# Editing a minibinder against a DUF2141 domain-containing protein

The target was a DUF2141 domain-containing protein from Sphingomonadales.

Target sequence: MAFEHLLPLATSIFLAAAAPGTTLDLPISNARNTKGVFHICVTAAERQFPDCSKDPAAIKRTVAATTRSVRIGGIPAGRYAVTLFHDENNNQRLDTMLGIPREGFGFSRNPAVRFGAPKFRQVEFQLVPGNNSQPIHLQYLL

Starting binder: QQDKEEFEKLMKEFAKKVLKFLKNGGKASRKEQEEIMIYYRVLAKYAEENKEIRKEFEEMMREVIKELRKLQ

Co-folded model of the target and the binder:
Amino acid sequence: MAFEHLLPLATSIFLAAAAPGTTLDLPISNARNTKGVFHICVTAAERQFPDCSKDPAAIKRTVAATTRSVRIGGIPAGRYAVTLFHDENNNQRLDTMLGIPREGFGFSRNPAVRFGAPKFRQVEFQLVPGNNSQPIHLQYLL
Amino acid sequence: QQDKEEFEKLMKEFAKKVLKFLKNGGKASRKEQEEIMIYYRVLAKYAEENKEIRKEFEEMMREVIKELRKLQ
């Protein structure tokens, strides 16, 4: 019992400290105010895109709307999309009027958003070992 | 030609329903809101296929958004 406790502690520290992979920086710009929070989703699930709630493997972050950049480490290399929405009233949803977003949103690669959500292929990007950056420019329709 | 005529007909109905929504201070039944959103989706499909239609639709939507902003 006591002998095994010494080994697991050292092993746990080693595993946590040596997690190789990708680091993703998400600079955030064009927020119209600092109210509420940003909800961020990093997903590889094309079929569920843009609905982050249906991807159990999605990496999700909620940060104060004062945040100017988010850094996420330990992401396996691969193809991903990022979604961000500015939840100004902290109700955990992107509020809409007649289906038009009332709050800010953004996507990796910052596509022009005209008539509905972009396709996964328009926003997907490659995460490679080491440091990666994907600036997110918030857009507000209402 | 035929697409343009159908687009204009649907656009007129869309504008009428949006105007009613605006006159009611943004209050509408779930059914009325769903009808407006159906018109929007159909019009958006036409706008994807034709640059002239897209320009006209974007101009209408700029005015719709301008009026919706006043309700907030």

Nothing here was measured experimentally; all structures and effects on binding are computational predictions.

## Round 1: K17A

K17A left the modelled interface essentially unchanged. Neither lysine nor alanine at this helix 1 position kept steady contact with the target, so removing the charge probably cost little. The starting design remained the incumbent.

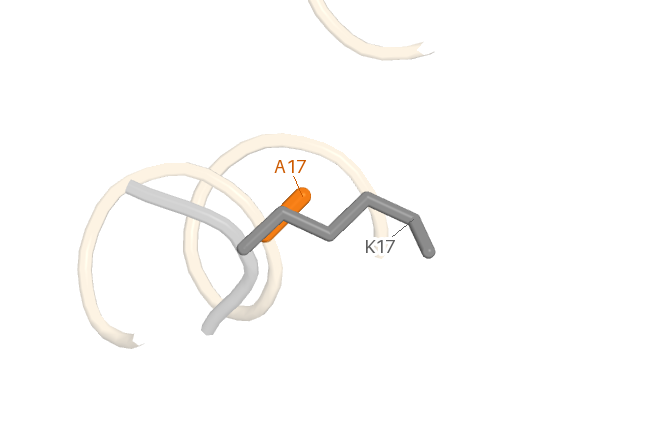
K17A, with no target residue near enough to draw; close-ups show old side chains in gray, new ones in orange and target residues in blue. Throughout, dashed lines are the polar contacts of just the one model drawn; some don't hold up in repeat predictions, and the text doesn't count them.

## Round 2: M37N+M61R

With M37N+M61R, the modelled interface deteriorated, and both edits were dropped. Binder Met37 on helix 2 had rested against target Leu98 and Gly99, while Met61 on helix 3 just grazed target Ile100. The variant could not be placed reliably. A charge beside that isoleucine may have been unfavorable, but neither edit was tested alone.

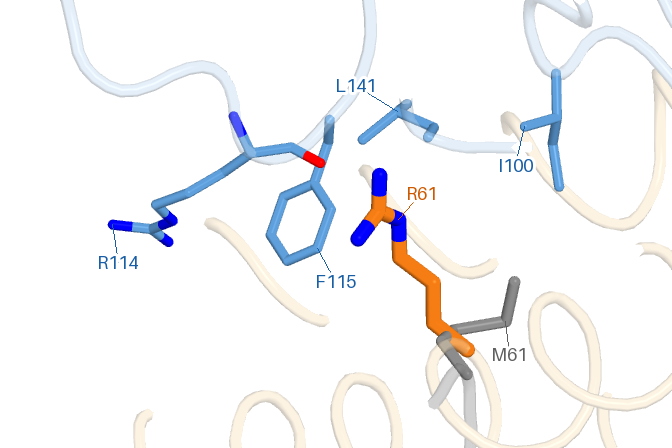
M61R with target Ile100, Arg114, Phe115 and Leu141.

## Round 3: R69F

R69F made the modelled interface deteriorate sharply and was discarded. On helix 3, binder Arg69 had hydrogen-bonded to the backbone of target Leu141 while lying against Leu142. Phenylalanine offers a nonpolar surface but no side-chain donor, which may explain why no dependable binding arrangement emerged.

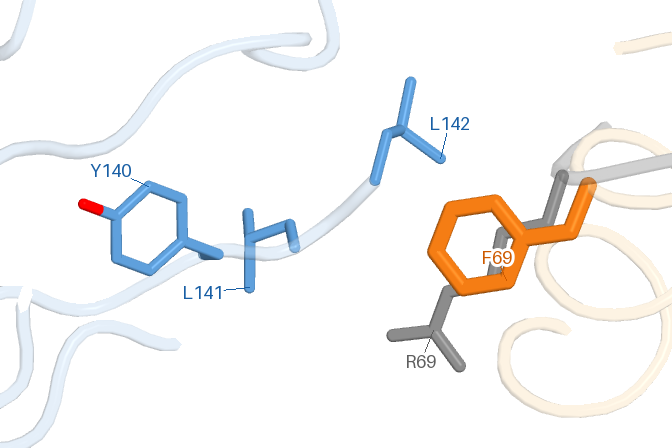
R69F, overlaid on the earlier design's pose, with target Tyr140, Leu141 and Leu142.

## Round 4: F14W

After F14W, the modelled interface improved, and the variant became the incumbent. Neither ring at this helix 1 position touched the target consistently, although binder Arg54 gained packing against target Arg114. The larger ring may have adjusted how the binder's helices sat together; its own contacts did not explain the gain.

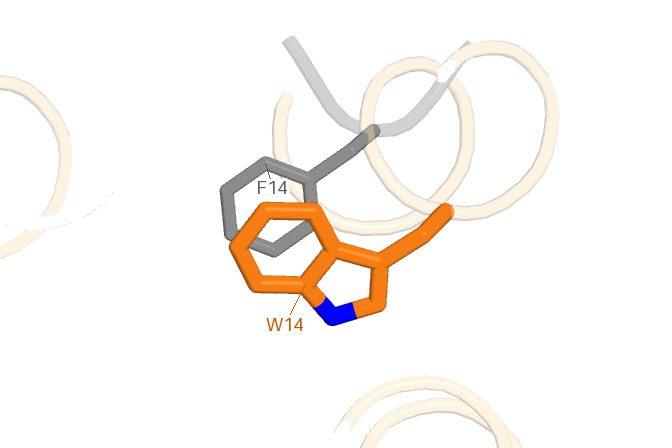
F14W, with no target residue close enough to show.

## Round 5: Q1S+M37S

Q1S+M37S improved the modelled interface, and both edits were carried forward. The binder's first residue had no lasting target contact in either form. At position 37, methionine's packing against target Leu98 and Gly99 gave way to a serine hydrogen bond with the Gly99 backbone.

Binder Tyr40 also settled against target Gly99 and Ile100, and binder Glu48 formed a salt bridge with target Lys119, while binder Leu71 lost touch with target Met97. A small hydroxyl side chain plausibly let the target loop approach helix 2, though the edits were not separated.

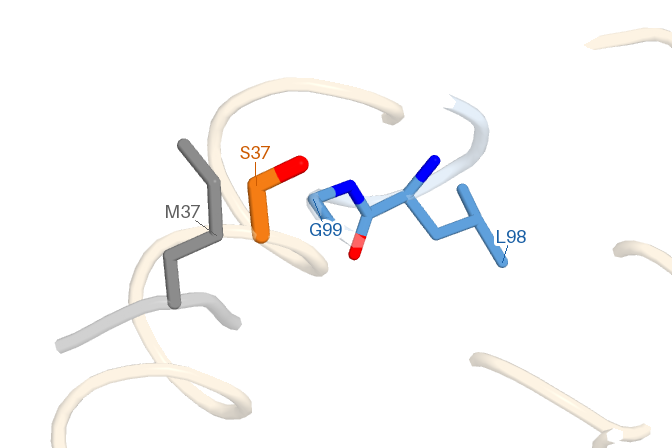
M37S beside target Leu98 and Gly99.

## Round 6: I36L+M61Y

Under I36L+M61Y the modelled interface deteriorated, so the incumbent stayed. Binder Leu36 touched target Leu98 as isoleucine had, and Tyr61 kept methionine's contact with target Ile100 while also reaching Phe115. Other nonpolar contacts appeared, but binder Glu48 lost its salt bridge and Glu58 stopped packing against target Arg114. The added bulk may have shifted the fit, although either edit could have been responsible.

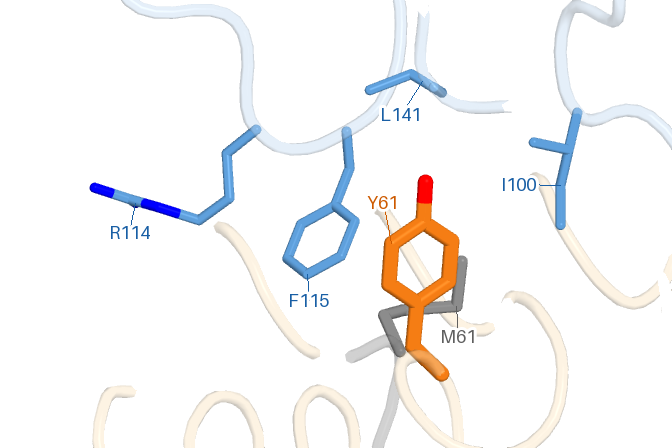
M61Y among target Ile100, Arg114, Phe115 and Leu141.

## Round 7: L68R

L68R caused a large deterioration in the modelled interface and was rejected. Binder Leu68, on helix 3, had nestled against target Met97 and Leu142. The arginine variant had no reliable placement, probably because those greasy neighbors offered nothing to compensate for burying a charge.

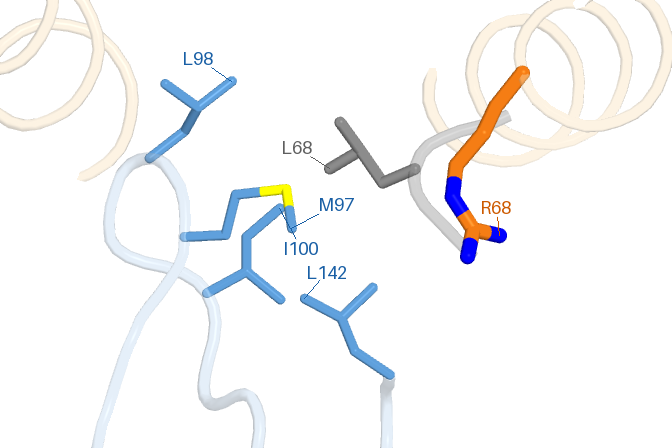
L68R, superimposed on the earlier design's pose, with target Met97, Leu98, Ile100 and Leu142.

## Round 8: F21V+L68W

With F21V+L68W, the modelled interface deteriorated severely, and neither edit was kept. Binder Phe21 on helix 1 had covered target Met97 and Leu98, while Leu68 met target Met97 and Leu142. The new complex was too uncertain to assign contacts. Shrinking one partner of Met97 while enlarging another may have spoiled the shape match, even though both stayed hydrophobic.

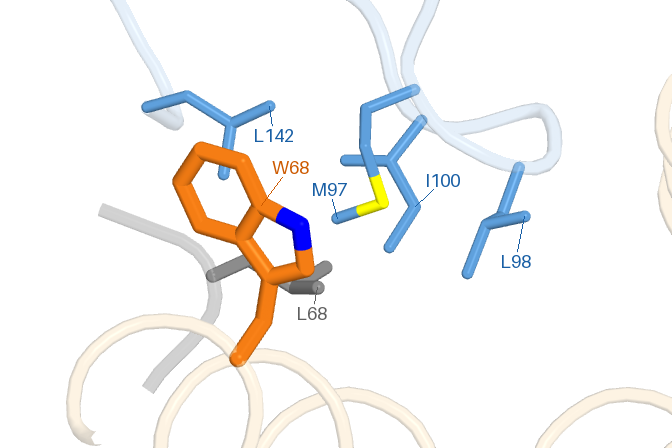
L68W with target Met97, Leu98, Ile100 and Leu142.

## Round 9: Q33F+R69L

Q33F+R69L led to a steep deterioration of the modelled interface, leaving the incumbent in place. Binder Gln33 on helix 2 had leaned on target Leu98, and Arg69 had engaged target Leu141 and Leu142. No convincing bound arrangement was found. Leucine cannot replace arginine's hydrogen bond, which echoed round 3, but Q33F may also have contributed.

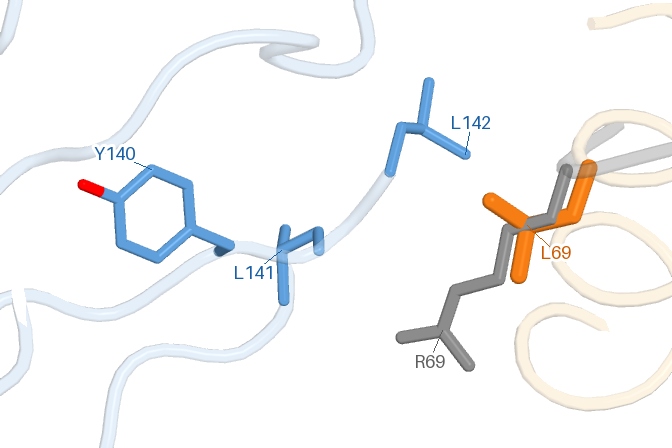
R69L near target Tyr140, Leu141 and Leu142.

## Round 10: F21H

F21H made the modelled interface deteriorate greatly and was set aside. Histidine still reached target Leu98 but lost phenylalanine's contact with Met97. On helix 2, binder Ile36 parted from target Leu98, and both Ser37 and Tyr40 let go of target Gly99. The larger, nonpolar ring seemed to help hold this whole stretch of loop against the binder.

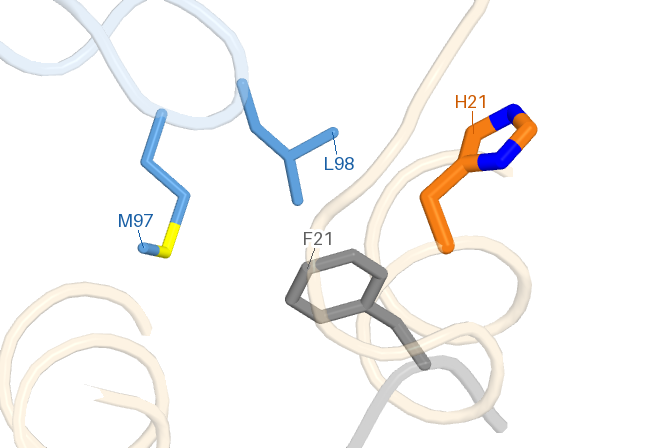
F21H with target Met97 and Leu98.

## Round 11: I36V

After I36V, the modelled interface was about as good as before, and the incumbent retained Ile36. Valine sat against target Leu98 just as isoleucine did. Both are hydrophobic and branch at the beta carbon, so the extra carbon of isoleucine appeared dispensable.

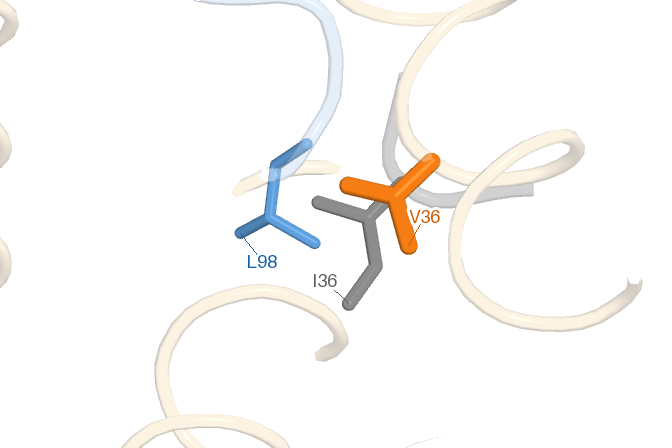
I36V next to target Leu98.

## Round 12: Q72Y

Q72Y brought a major deterioration of the modelled interface and was not adopted. At the binder's C terminus, Gln72 had touched target Met97 and Leu142 and hydrogen-bonded to Arg102 and the Leu142 backbone. Tyrosine lay against Met97 and Arg102 without those bonds. Its rigid ring apparently could not substitute for a flexible amide that both donates and accepts hydrogen bonds.

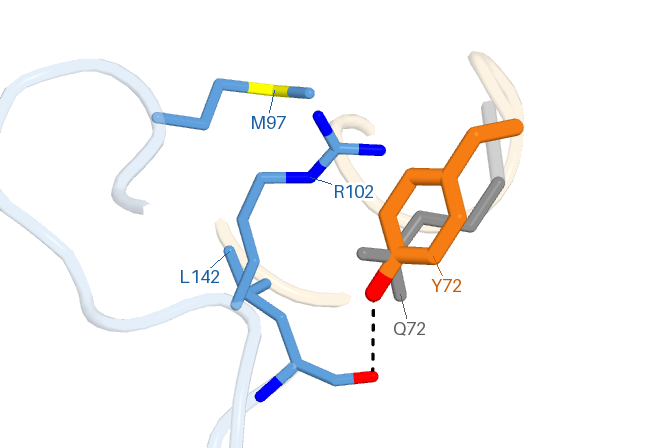
Q72Y with target Met97, Arg102 and Leu142.

## Round 13: F21I+I36V

When F21I+I36V was tried, the modelled interface deteriorated sharply, and the incumbent stood. Binder Ile21 retained target Leu98 but lost Met97, and Val36 no longer held steady contact with Leu98. Binder Leu68 picked up Leu98, but the Ser37 hydrogen bond vanished, as did Tyr40's packing against target Gly99 and Ile100. Since I36V alone was neutral, losing the phenyl ring was the likelier cause.

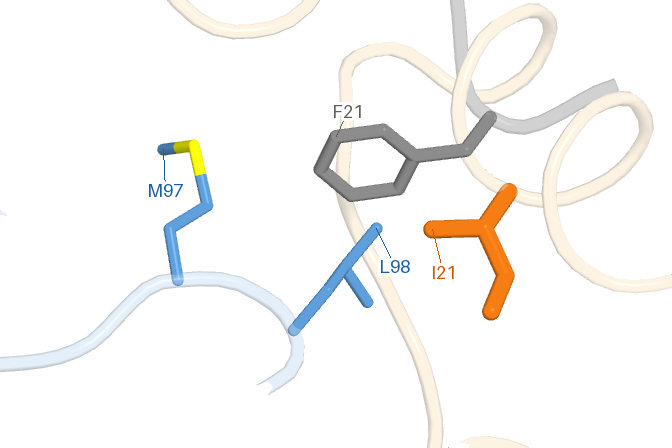
F21I beside target Met97 and Leu98.

## Round 14: R69W+Q72Y

Following R69W+Q72Y, the modelled interface deteriorated heavily, and the pair was discarded. Binder Arg69 and Gln72 had bonded to the target backbone at Leu141 and Leu142, respectively. With bulky aromatics in their place, the binder's position was uncertain. Q72Y had already been damaging alone, so tryptophan's share could not be judged.

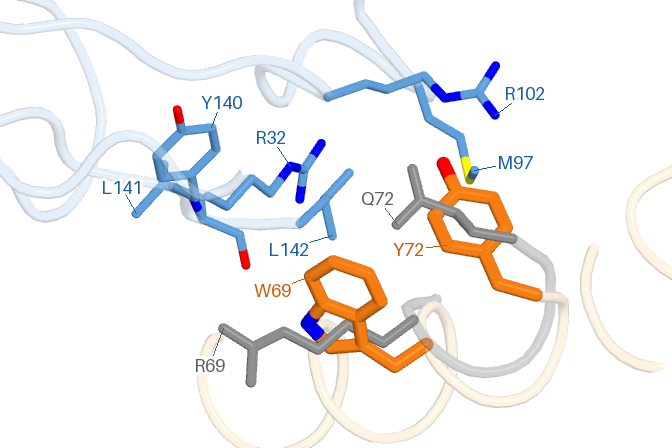
R69W+Q72Y, laid over the earlier design's pose, with target Arg32, Met97, Arg102, Tyr140, Leu141 and Leu142.

## Round 15: Y40Q

Y40Q produced a large deterioration in the modelled interface and was dropped. Binder Tyr40 on helix 2 had spanned target Gly99, Ile100 and Phe115, whereas glutamine made a hydrogen bond to the Leu98 backbone. Binder Ser37 lost its bond to Gly99, and binder Ala44 and Ala47 came away from Phe115. The new polar contact seemed a poor trade for a broad ring bridging two target loops.

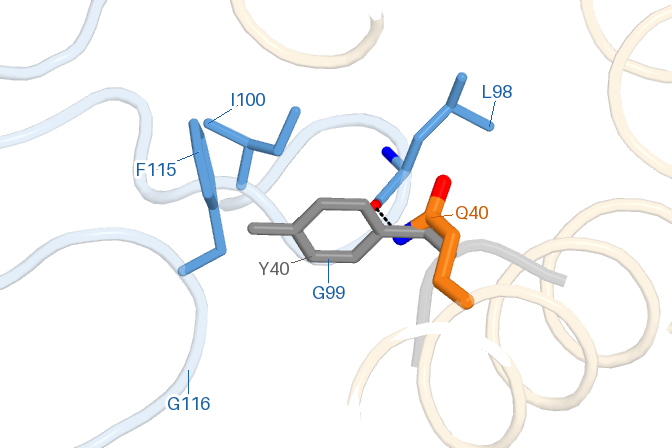
Y40Q with target Leu98, Gly99, Ile100, Phe115 and Gly116.

## Round 16: I36F

With I36F, the modelled interface deteriorated severely, so isoleucine stayed. Phenylalanine still touched target Leu98, now joined by binder Val18 and Leu68. Farther away, binder Ala47 lost target Phe115, and Glu58 lost its packing against target Arg114. The bulky ring may have tilted the binder, gathering contacts around one loop at the expense of another.

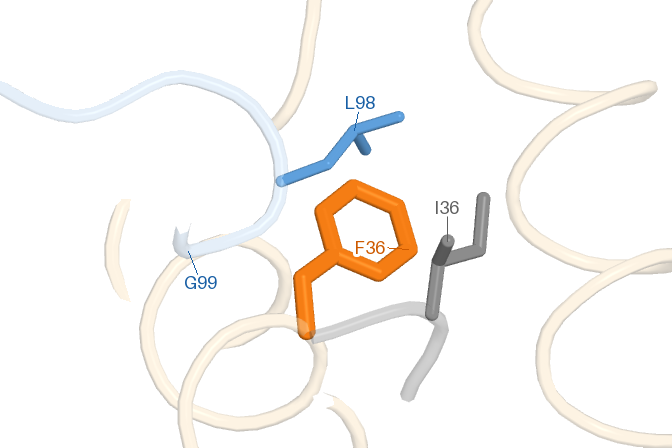
I36F near target Leu98 and Gly99.

## Round 17: A44V+R54G

A44V+R54G improved the modelled interface, and both edits entered the incumbent. On helix 2, Val44 kept alanine's contact with target Phe115 while offering more nonpolar surface. On helix 3, Arg54 had put a positive charge near target Arg114, whereas glycine only brushed Arg114 and Phe115. Binder Tyr40 and Glu58 no longer packed against Phe115. Relief of charge repulsion, a snugger valine or both could account for the gain.

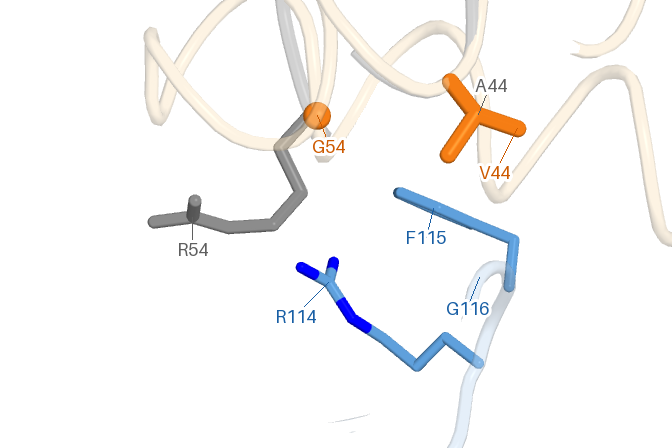
A44V+R54G with target Arg114, Phe115 and Gly116.

## Round 18: I36A+E56A

After I36A+E56A, the modelled interface deteriorated, and the incumbent was kept. Binder Ala36 still reached target Leu98, and position 56 on helix 3 had no stable target contact before or after. Binder Trp14 and Val18 gained contact with target Ile100 and Leu98, respectively, and Gln33 switched from packing against Leu98 to bonding with its backbone. Meanwhile, binder Gln72 lost target Met97 and Arg102. Alanine may have been too small to preserve the fit, though an indirect effect of E56A remained possible.

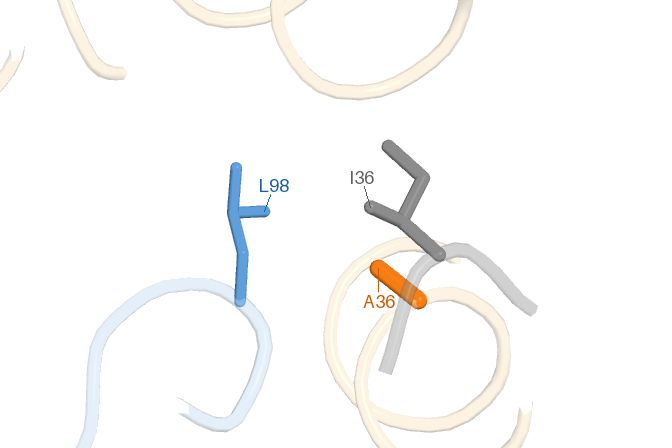
I36A beside target Leu98.

## The final design: Q1S+F14W+M37S+A44V+R54G

The best design was the incumbent from round 17. Its modelled interface was greatly improved over the start and was predicted with confidence.

Final binder: SQDKEEFEKLMKEWAKKVLKFLKNGGKASRKEQEEISIYYRVLVKYAEENKEIGKEFEEMMREVIKELRKLQ

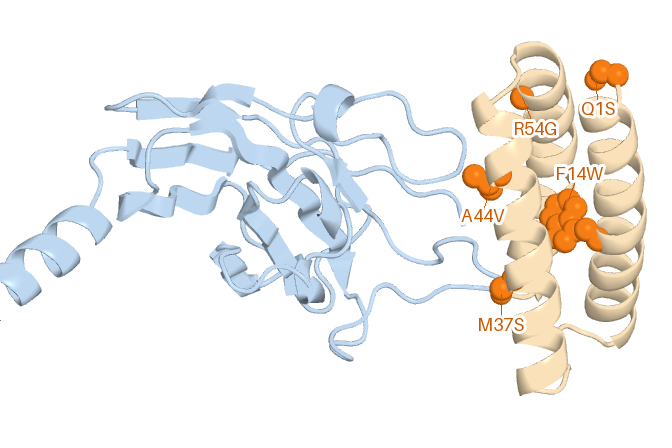
The whole final complex, with the target in pale blue, the binder in pale orange and side chains that differ from the start as orange spheres.

## What this target wanted from a binder

Around the target loop from Met97 to Ile100, the predictions favored closely fitted hydrophobic side chains on the binder: Phe21, Leu68, Met61, the ring of Tyr40, and isoleucine or valine at 36. Binder Gln33 added packing, and the small Ser37 bonded to the loop's backbone.

At target Phe115, they favored a nonpolar patch of binder Val44, Ala47 and Phe57. Beside it, target Arg114 formed a salt bridge with binder Glu58, and the best design had no positive charge at 54. Near target Leu141, Leu142 and Arg102, the preferred mix was packing from binder Ile65 and flexible hydrogen-bonding side chains at Arg69 and Gln72.

The predictions argued against hydrophobic or aromatic replacements at binder positions 69 and 72, smaller or more polar side chains at 21 and 40, arginine at 68 and a large ring at 36. Extra contacts at one target loop tended not to pay when the binder lost its hold on another.